Side-chain changes in a minibinder against an Olee1-like protein

This site on an Olee1-like protein from Rosales poses a problem of mixed chemistry. Its loops and a neighbouring helix present hydrophobic side chains among charged and polar ones, so a binder has to cover the oily groups without leaving the others short of water or partners.

The target sequence was: MAKASGIAALFVTLSCFYSLAYATTGADIETLFVEGKVYCDPCRVQFETRLSTPLDGATVALECRSRENGTMVYTLEGKTDKNGIYSLPADKNFEEQICEVRTVSSPTGDCADHFDIEKARILLTHNNGVKAMARYANPLGFMKKESTTECEAVLKELFPEETEDE

The starting binder, a helical protein of 76 residues, was: NLKEYLKTMDGKAFQLLKKDLRRLTRRMKRRGVDPELTAALEAIAEDIFALFAKDPKDDNMDEAMQLHGAMKRALQ

Computed backbone of the complex, before any changes:
Amino acid sequence: MAKASGIAALFVTLSCFYSLAYATTGADIETLFVEGKVYCDPCRVQFETRLSTPLDGATVALECRSRENGTMVYTLEGKTDKNGIYSLPADKNFEEQICEVRTVSSPTGDCADHFDIEKARILLTHNNGVKAMARYANPLGFMKKESTTECEAVLKELFPEETEDE
Amino acid sequence: NLKEYLKTMDGKAFQLLKKDLRRLTRRMKRRGVDPELTAALEAIAEDIFALFAKDPKDDNMDEAMQLHGAMKRALQ
Repeated sequence: MAKASGIAALFVTLSCFYSLAYATTGADIETLFVEGKVYCDPCRVQFETRLSTPLDGATVALECRSRENGTMVYTLEGKTDKNGIYSLPADKNFEEQICEVRTVSSPTGDCADHFDIEKARILLTHNNGVKAMARYANPLGFMKKESTTECEAVLKELFPEETEDE
Repeated sequence: NLKEYLKTMDGKAFQLLKKDLRRLTRRMKRRGVDPELTAALEAIAEDIFALFAKDPKDDNMDEAMQLHGAMKRALQ
């Protein structure tokens, strides 16, 4: 895992982080859930595009290590729903842990190649002990074996060639 | 291996993204978008590029795409 990716992730996720300050409240249960999605990337670009589709039944693993000594102290597997969304309960000692979600297996051999980065970090939103809200991990995905012909057009849409004076 | 990476779809996408991030940065500077924000976003982009040059498998494609979105929003 690259340390410098944490710097870039912090700035970009900071913008997403502010939008995560939603007011999901009212629960008396002190349970933190980790949520995220898994998608199929038909373009092998390793990010979500308009051609990506949710993966229903993908297996992910929430893996948490102690901040103190780095040992694995909590792990849980789960599956995505029909919208490609998973929701996994976290350990009650979550604040003393560093947690990641990784892809384990795809529900279909059609779209089962792993991304180079198989793990998503979880956005920090709470302090110790009280959870009524979900924490979110960045999207994860699997790739098809070969990109489709439409993918070149998708890249041109996303990244238009320089056309004007700049 | 960088040569092999550049032949892949994600390698091609990264090259296009890199070019576009630099284009958007120039545009932010030209329009006078908040200079401190512009400098910060540019620094993050260049850190991402340096990381990719060292190890494409340790890439931050999701983060780079989020940065791209942030620059586009700043220009709106």

Every judgment of binding here, like every structure, came from computation rather than measurement. Each trial altered the parent sequence, meaning the best binder up to that point.

The first trial, p.Asp59Ser, made a better predicted binder than the starting sequence. Asp59, in a binder loop, had sat near the target's Asp116. The neutral serine only grazed target Ile117, against which binder Asn60 now rested, while binder Leu51 lost contact with target Ala4. Relief of charge repulsion was a plausible contributor, and the change was carried forward.

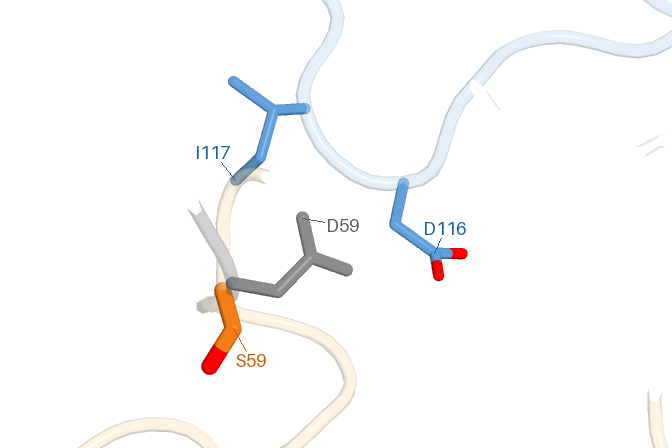
The p.Asp59Ser change, with the old side chain gray, the new one orange, and target Asp116 and Ile117 blue. In every panel, a dashed line is a polar contact in that particular model; the description keeps to bonds found in a majority of the models.

The thing to know about p.Met9Asn was that it greatly weakened the predicted interaction. Met9, in the binder's second helix, had lain against target Arg44 and Cys151. The variant could not be placed reliably, perhaps because short, polar asparagine could not replace methionine's flexible nonpolar reach.

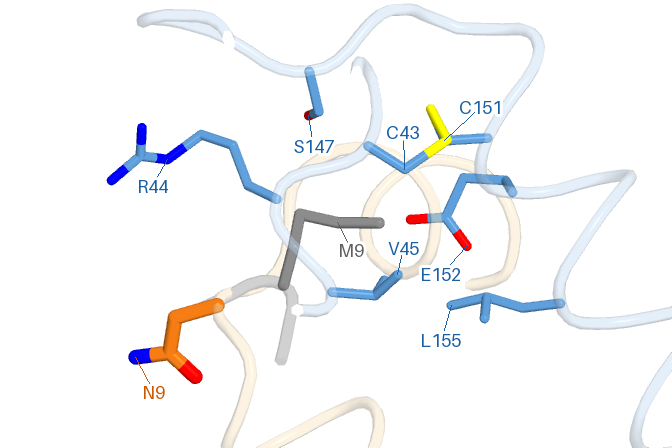
The p.Met9Asn variant overlaid on the parent's pose, near target Arg44 and Cys151.

Following p.Ser59Thr, the binder was expected to bind far less tightly. The loop serine's light touch on target Ile117 did little to explain why no dependable complex emerged. Threonine is also neutral, so its branched shape may have been the difficulty.

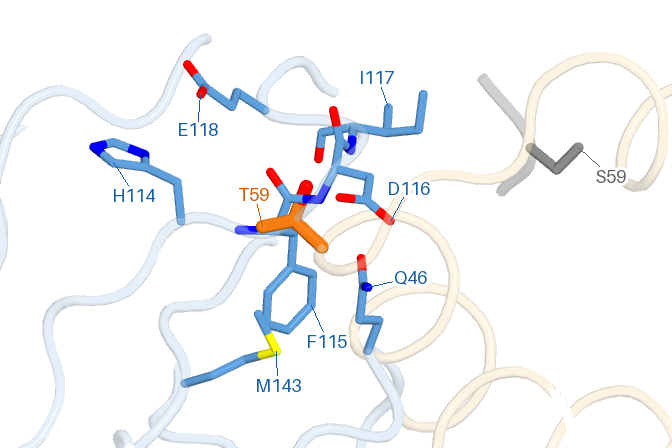
The p.Ser59Thr variant overlaid on the parent's pose, near target Asp116 and Ile117.

Relative to the parent sequence, p.His68Trp made a much poorer predicted binder. His68, in the binder's fourth helix, had leaned on target Phe159. The variant's placement was uncertain, and the larger indole ring may have lacked room.

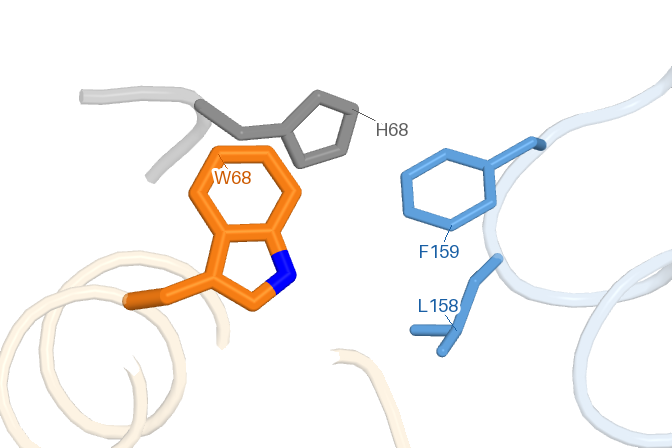
The p.His68Trp variant on the parent's pose, beside target Leu158 and Phe159.

At the same position, p.His68Leu sharply weakened the modelled interaction, leaving no trustworthy arrangement. Leucine often suits an aromatic neighbour such as target Phe159, so histidine's flat shape or polarity seemed to matter more than hydrophobicity.

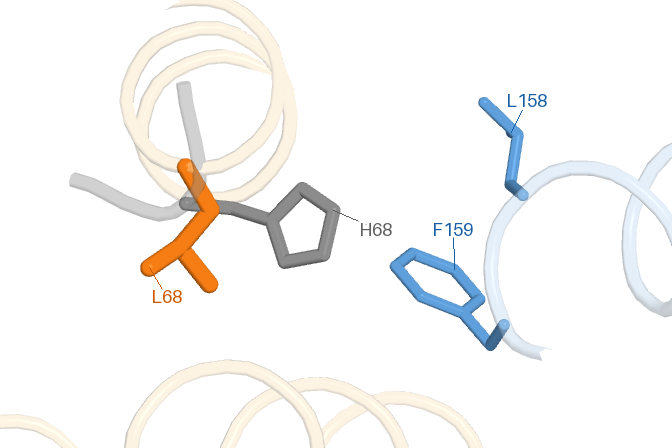
The p.His68Leu variant on the parent's pose, beside target Leu158 and Phe159.

After p.Arg30Lys, predicted binding was about as tight as before. Arg30, in the binder's second helix, had hydrogen-bonded to the backbone of target Glu166. Lysine kept the charge but found no lasting partner, and binder Asn60 left target Ile117. Neither contact appeared essential, and the parent sequence stayed unchanged.

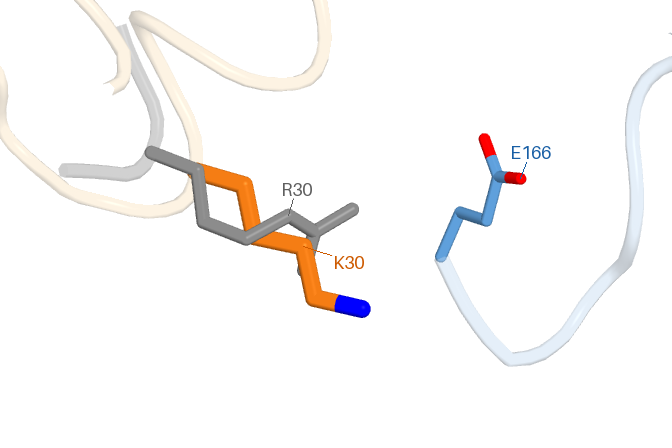
The p.Arg30Lys change, shown with target Glu166.

Compared with the parent sequence, p.Asp20Ile gave a far poorer computed binder, with no reliable docking position. Asp20, in the binder's second helix, had touched target Phe159. Isoleucine might look a more natural partner for that ring, so the contact alone did not explain the loss.

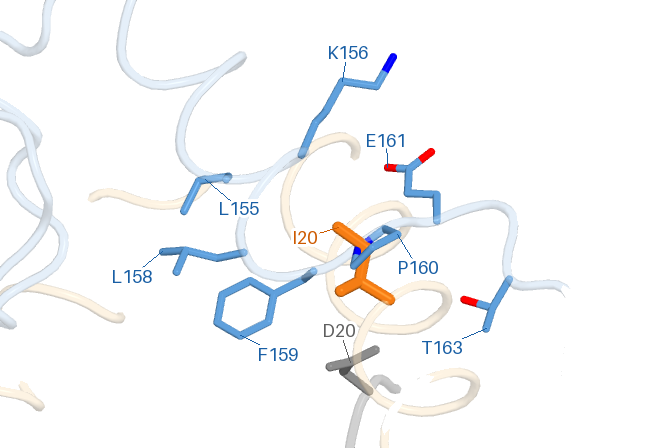
The p.Asp20Ile variant superimposed on the parent's pose, near target Leu155 and Phe159.

The p.Asp20Phe change greatly weakened the predicted interaction. An aromatic ring could in principle have stacked with target Phe159, but no convincing complex formed. Both hydrophobic replacements suggested that this position suited something small or polar.

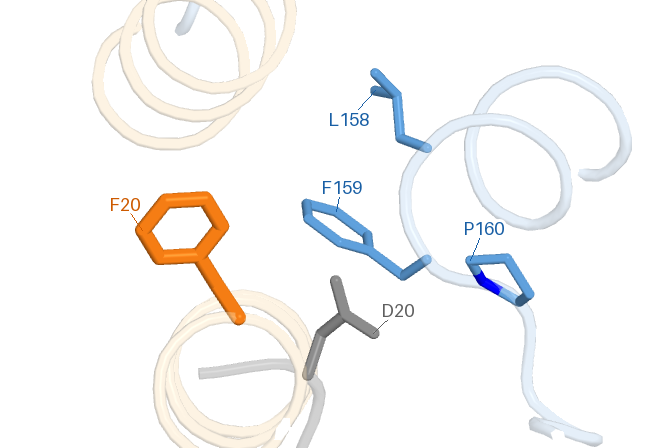
The p.Asp20Phe variant superimposed on the parent's pose, near target Phe159 and Pro160.

Following p.Arg27Tyr, the binder was expected to hold much less tightly. Arg27, in its second helix, had only brushed target Asp165, and the variant's position was unresolved. Losing a positive charge near the target's acidic tail may have mattered, though so faint a contact was thin evidence.

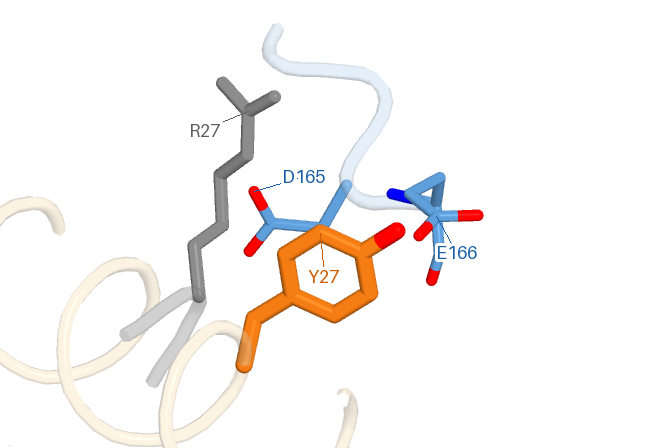
The p.Arg27Tyr variant on the parent's pose, with target Asp165 and Glu166.

Together, p.Arg23Asn and p.Met65Trp made a far poorer predicted binder than the parent sequence. The binder's second-helix Arg23 had skimmed target Thr163, while its fourth-helix Met65 had packed against target Phe47 and Phe159. Tryptophan might have crowded those rings, but with paired changes and no dependable structure, the cause stayed open.

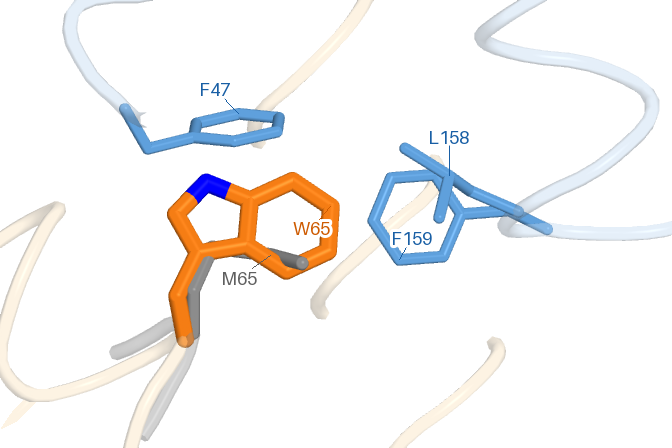
The p.Met65Trp change overlaid on the parent's pose, with target Phe47 and Phe159.

The main point about p.Leu16Lys with p.Ser59Val was that the pair severely weakened the modelled interaction. Leu16, in the binder's second helix, had covered target Leu155 and Phe159, and the loop serine had grazed target Ile117. No credible pose remained. Valine branches as threonine does, making it a suspect, although neither change was isolated.

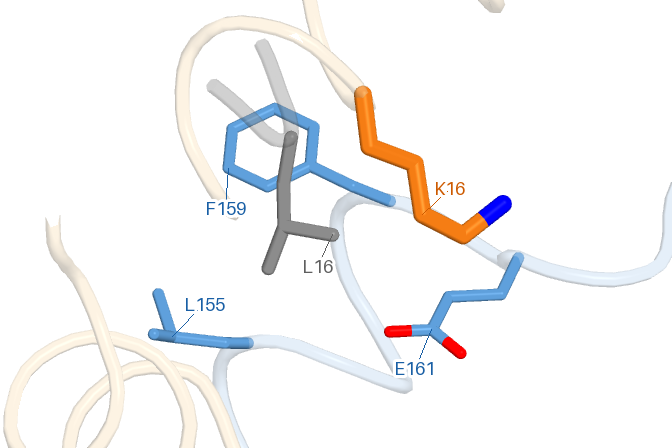
The p.Leu16Lys change overlaid on the parent's pose, with target Leu155, Phe159 and Glu161.

With p.Ser59Val and p.Asp62Gln, predicted binding became far looser, and the binder could not be positioned with confidence. Asp62, in its fourth helix, had lightly touched target Gln46, Phe47, Asn138 and Pro139. Glutamine's extra length or lack of charge may have hurt, but a branched residue at binder position 59 had again accompanied a large loss.

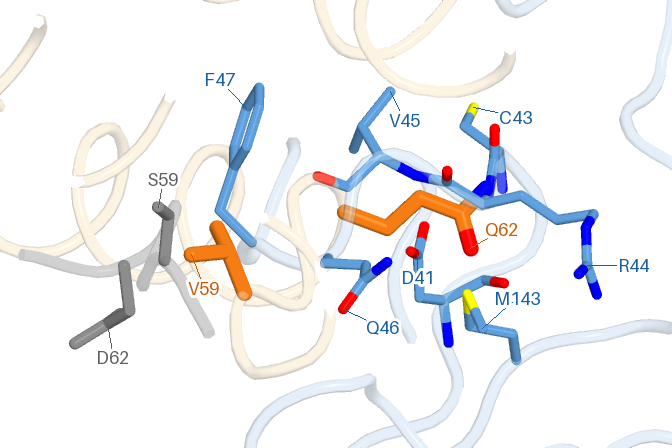
The p.Asp62Gln and p.Ser59Val changes on the parent's pose, near target Gln46 and Phe47.

Relative to the parent sequence, p.His68Tyr made a much poorer predicted binder. Tyrosine preserved the contact with target Phe159 and added a hydrogen bond to the backbone of target Leu158, but the binder shifted and its Asn60 lost target Ile117. The new bond apparently could not make up for the altered fit.

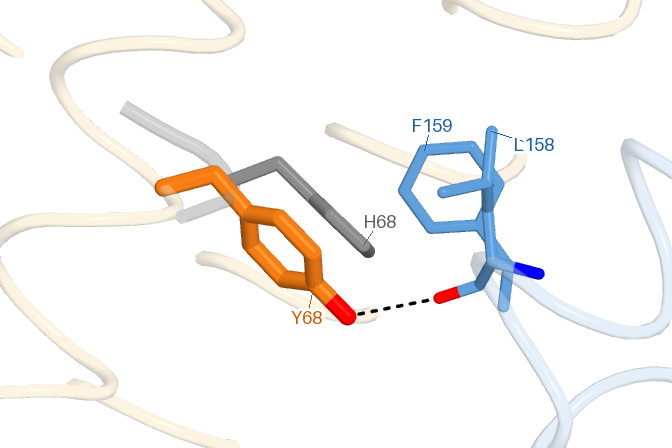
The p.His68Tyr change beside target Leu158 and Phe159.

The thing to know about p.Asp10Lys with p.Asp58Lys was that they strengthened the predicted interaction. In the binder's second helix, Asp10 had sat near the like charge of target Asp116, whereas Lys10 formed a salt bridge with it. Lysine kept the backbone hydrogen bond to target Arg44 and the packing against target Gln46, but gave up the hydrogen bond to that glutamine and the contact with target Val45. Binder loop position 58 merely brushed target Ile117 before and after.

Elsewhere, binder Tyr5 and Asp62 gained hydrogen bonds to target Asp116 and Tyr39 respectively, and binder Met9 reached target Ser147. Binder Ala13 and Asn60 lost their respective contacts with target Phe47 and Ile117. Turning repulsion into attraction was a likely explanation, though neither change was tested alone. Both entered the parent sequence.

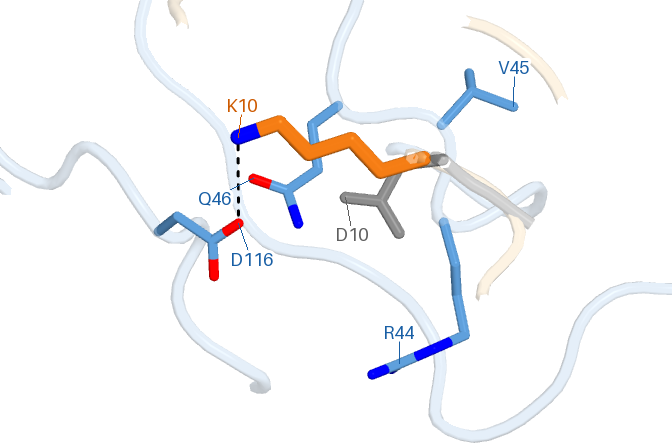
The p.Asp10Lys change among target Arg44, Val45, Gln46 and Asp116.

Following p.Leu17Tyr, the binder was expected to bind about as tightly as the new parent sequence. Tyrosine met target Phe159 from the second helix, as leucine had, suggesting that either could supply the nonpolar surface. Binder Asp62 also came near the like charge of target Glu48. The change was not kept.

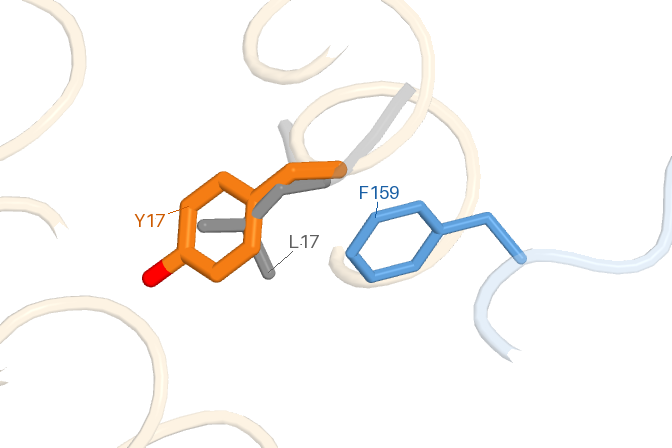
The p.Leu17Tyr change next to target Phe159.

Combining p.Met9Asp and p.Leu17Asp made a far poorer predicted binder, with no settled pose. Binder Met9 had rested against target Arg44, Val45 and Ser147, and binder Leu17 against target Phe159. Carboxylates are costly to take out of water, so either change could have been responsible.

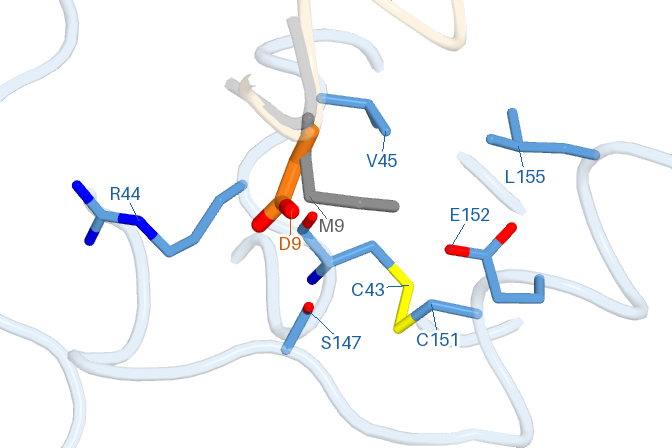
The p.Met9Asp change on the parent's pose, near target Arg44, Val45 and Ser147.

The pairing of p.Leu16Lys and p.Lys57Arg left the modelled interaction about the same and was not retained. Binder Lys16 still lay against target Leu155 and Phe159, presumably using its hydrocarbon stem, and the loop arginine kept its predecessor's contact with target Asp116. Binder Arg30 gained a salt bridge to target Asp165, and binder Asn60 regained target Ile117. This cast further suspicion on valine in the earlier p.Leu16Lys pairing, although the parent sequence had differed.

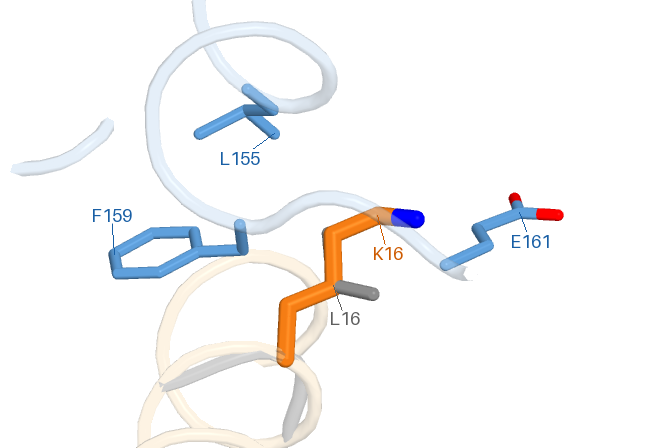
The p.Leu16Lys change, with the old binder overlaid on the new pose, beside target Leu155 and Phe159.

After p.Ala13Leu and p.Arg26Tyr, both in the second helix, the binder was predicted to bind far less tightly. Its Ala13 had fitted against target Val45 and Leu155, whereas leucine met target Val45 and Phe47 in a shifted pose. Binder Met9 lost target Ser147, and binder Lys10 lost both its backbone bond to target Arg44 and its packing against target Gln46. Binder position 26 had no stable contact in either form, so crowding by leucine was the likelier, though unproven, cause.

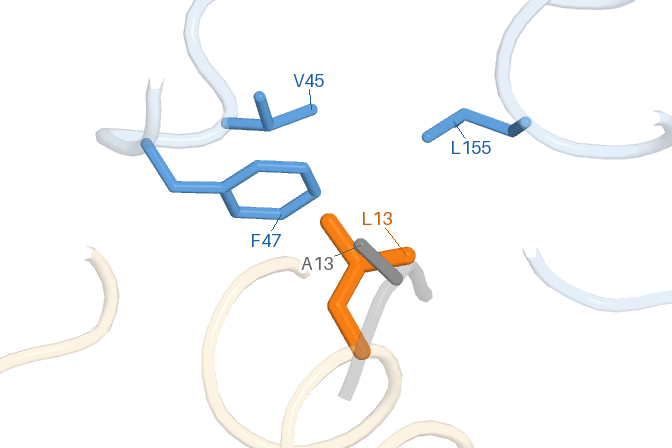
The p.Ala13Leu change among target Val45, Phe47 and Leu155.

The best design carried p.Asp10Lys, p.Asp58Lys and p.Asp59Ser. It had a confidently modelled interface and was predicted to bind far better than the start.

Its sequence was: NLKEYLKTMKGKAFQLLKKDLRRLTRRMKRRGVDPELTAALEAIAEDIFALFAKDPKKSNMDEAMQLHGAMKRALQ

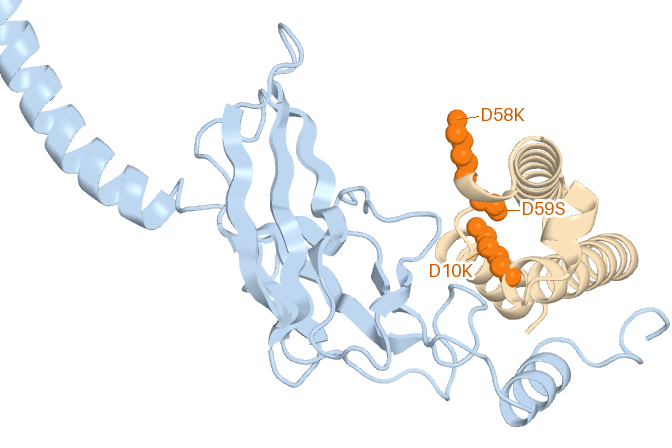
The final complex, with the target pale blue, the binder pale orange, and side chains that differ from the start as orange spheres.

The predictions favored a binder that avoided negative charge near target Asp116, with lysine at position 10, tested alongside lysine at 58, and small, unbranched serine at 59. Packing rested on the binder's flexible Met9 and small Ala13 near target Val45, Met61 and Met65 against target Phe47, and Leu16 and Leu17 against target Phe159. Lysine at 16 and tyrosine at 17 appeared tolerable. Binder Tyr5, Asp62 and Glu63 supplied polar links, the last through a salt bridge to target Arg121.

The predictions also favored keeping the binder's Asp20, Arg27 and His68. They disfavored short polar residues at 9, branching at 59, larger or oilier replacements at 20 and 68, and, less certainly, extra bulk at 13 and 65.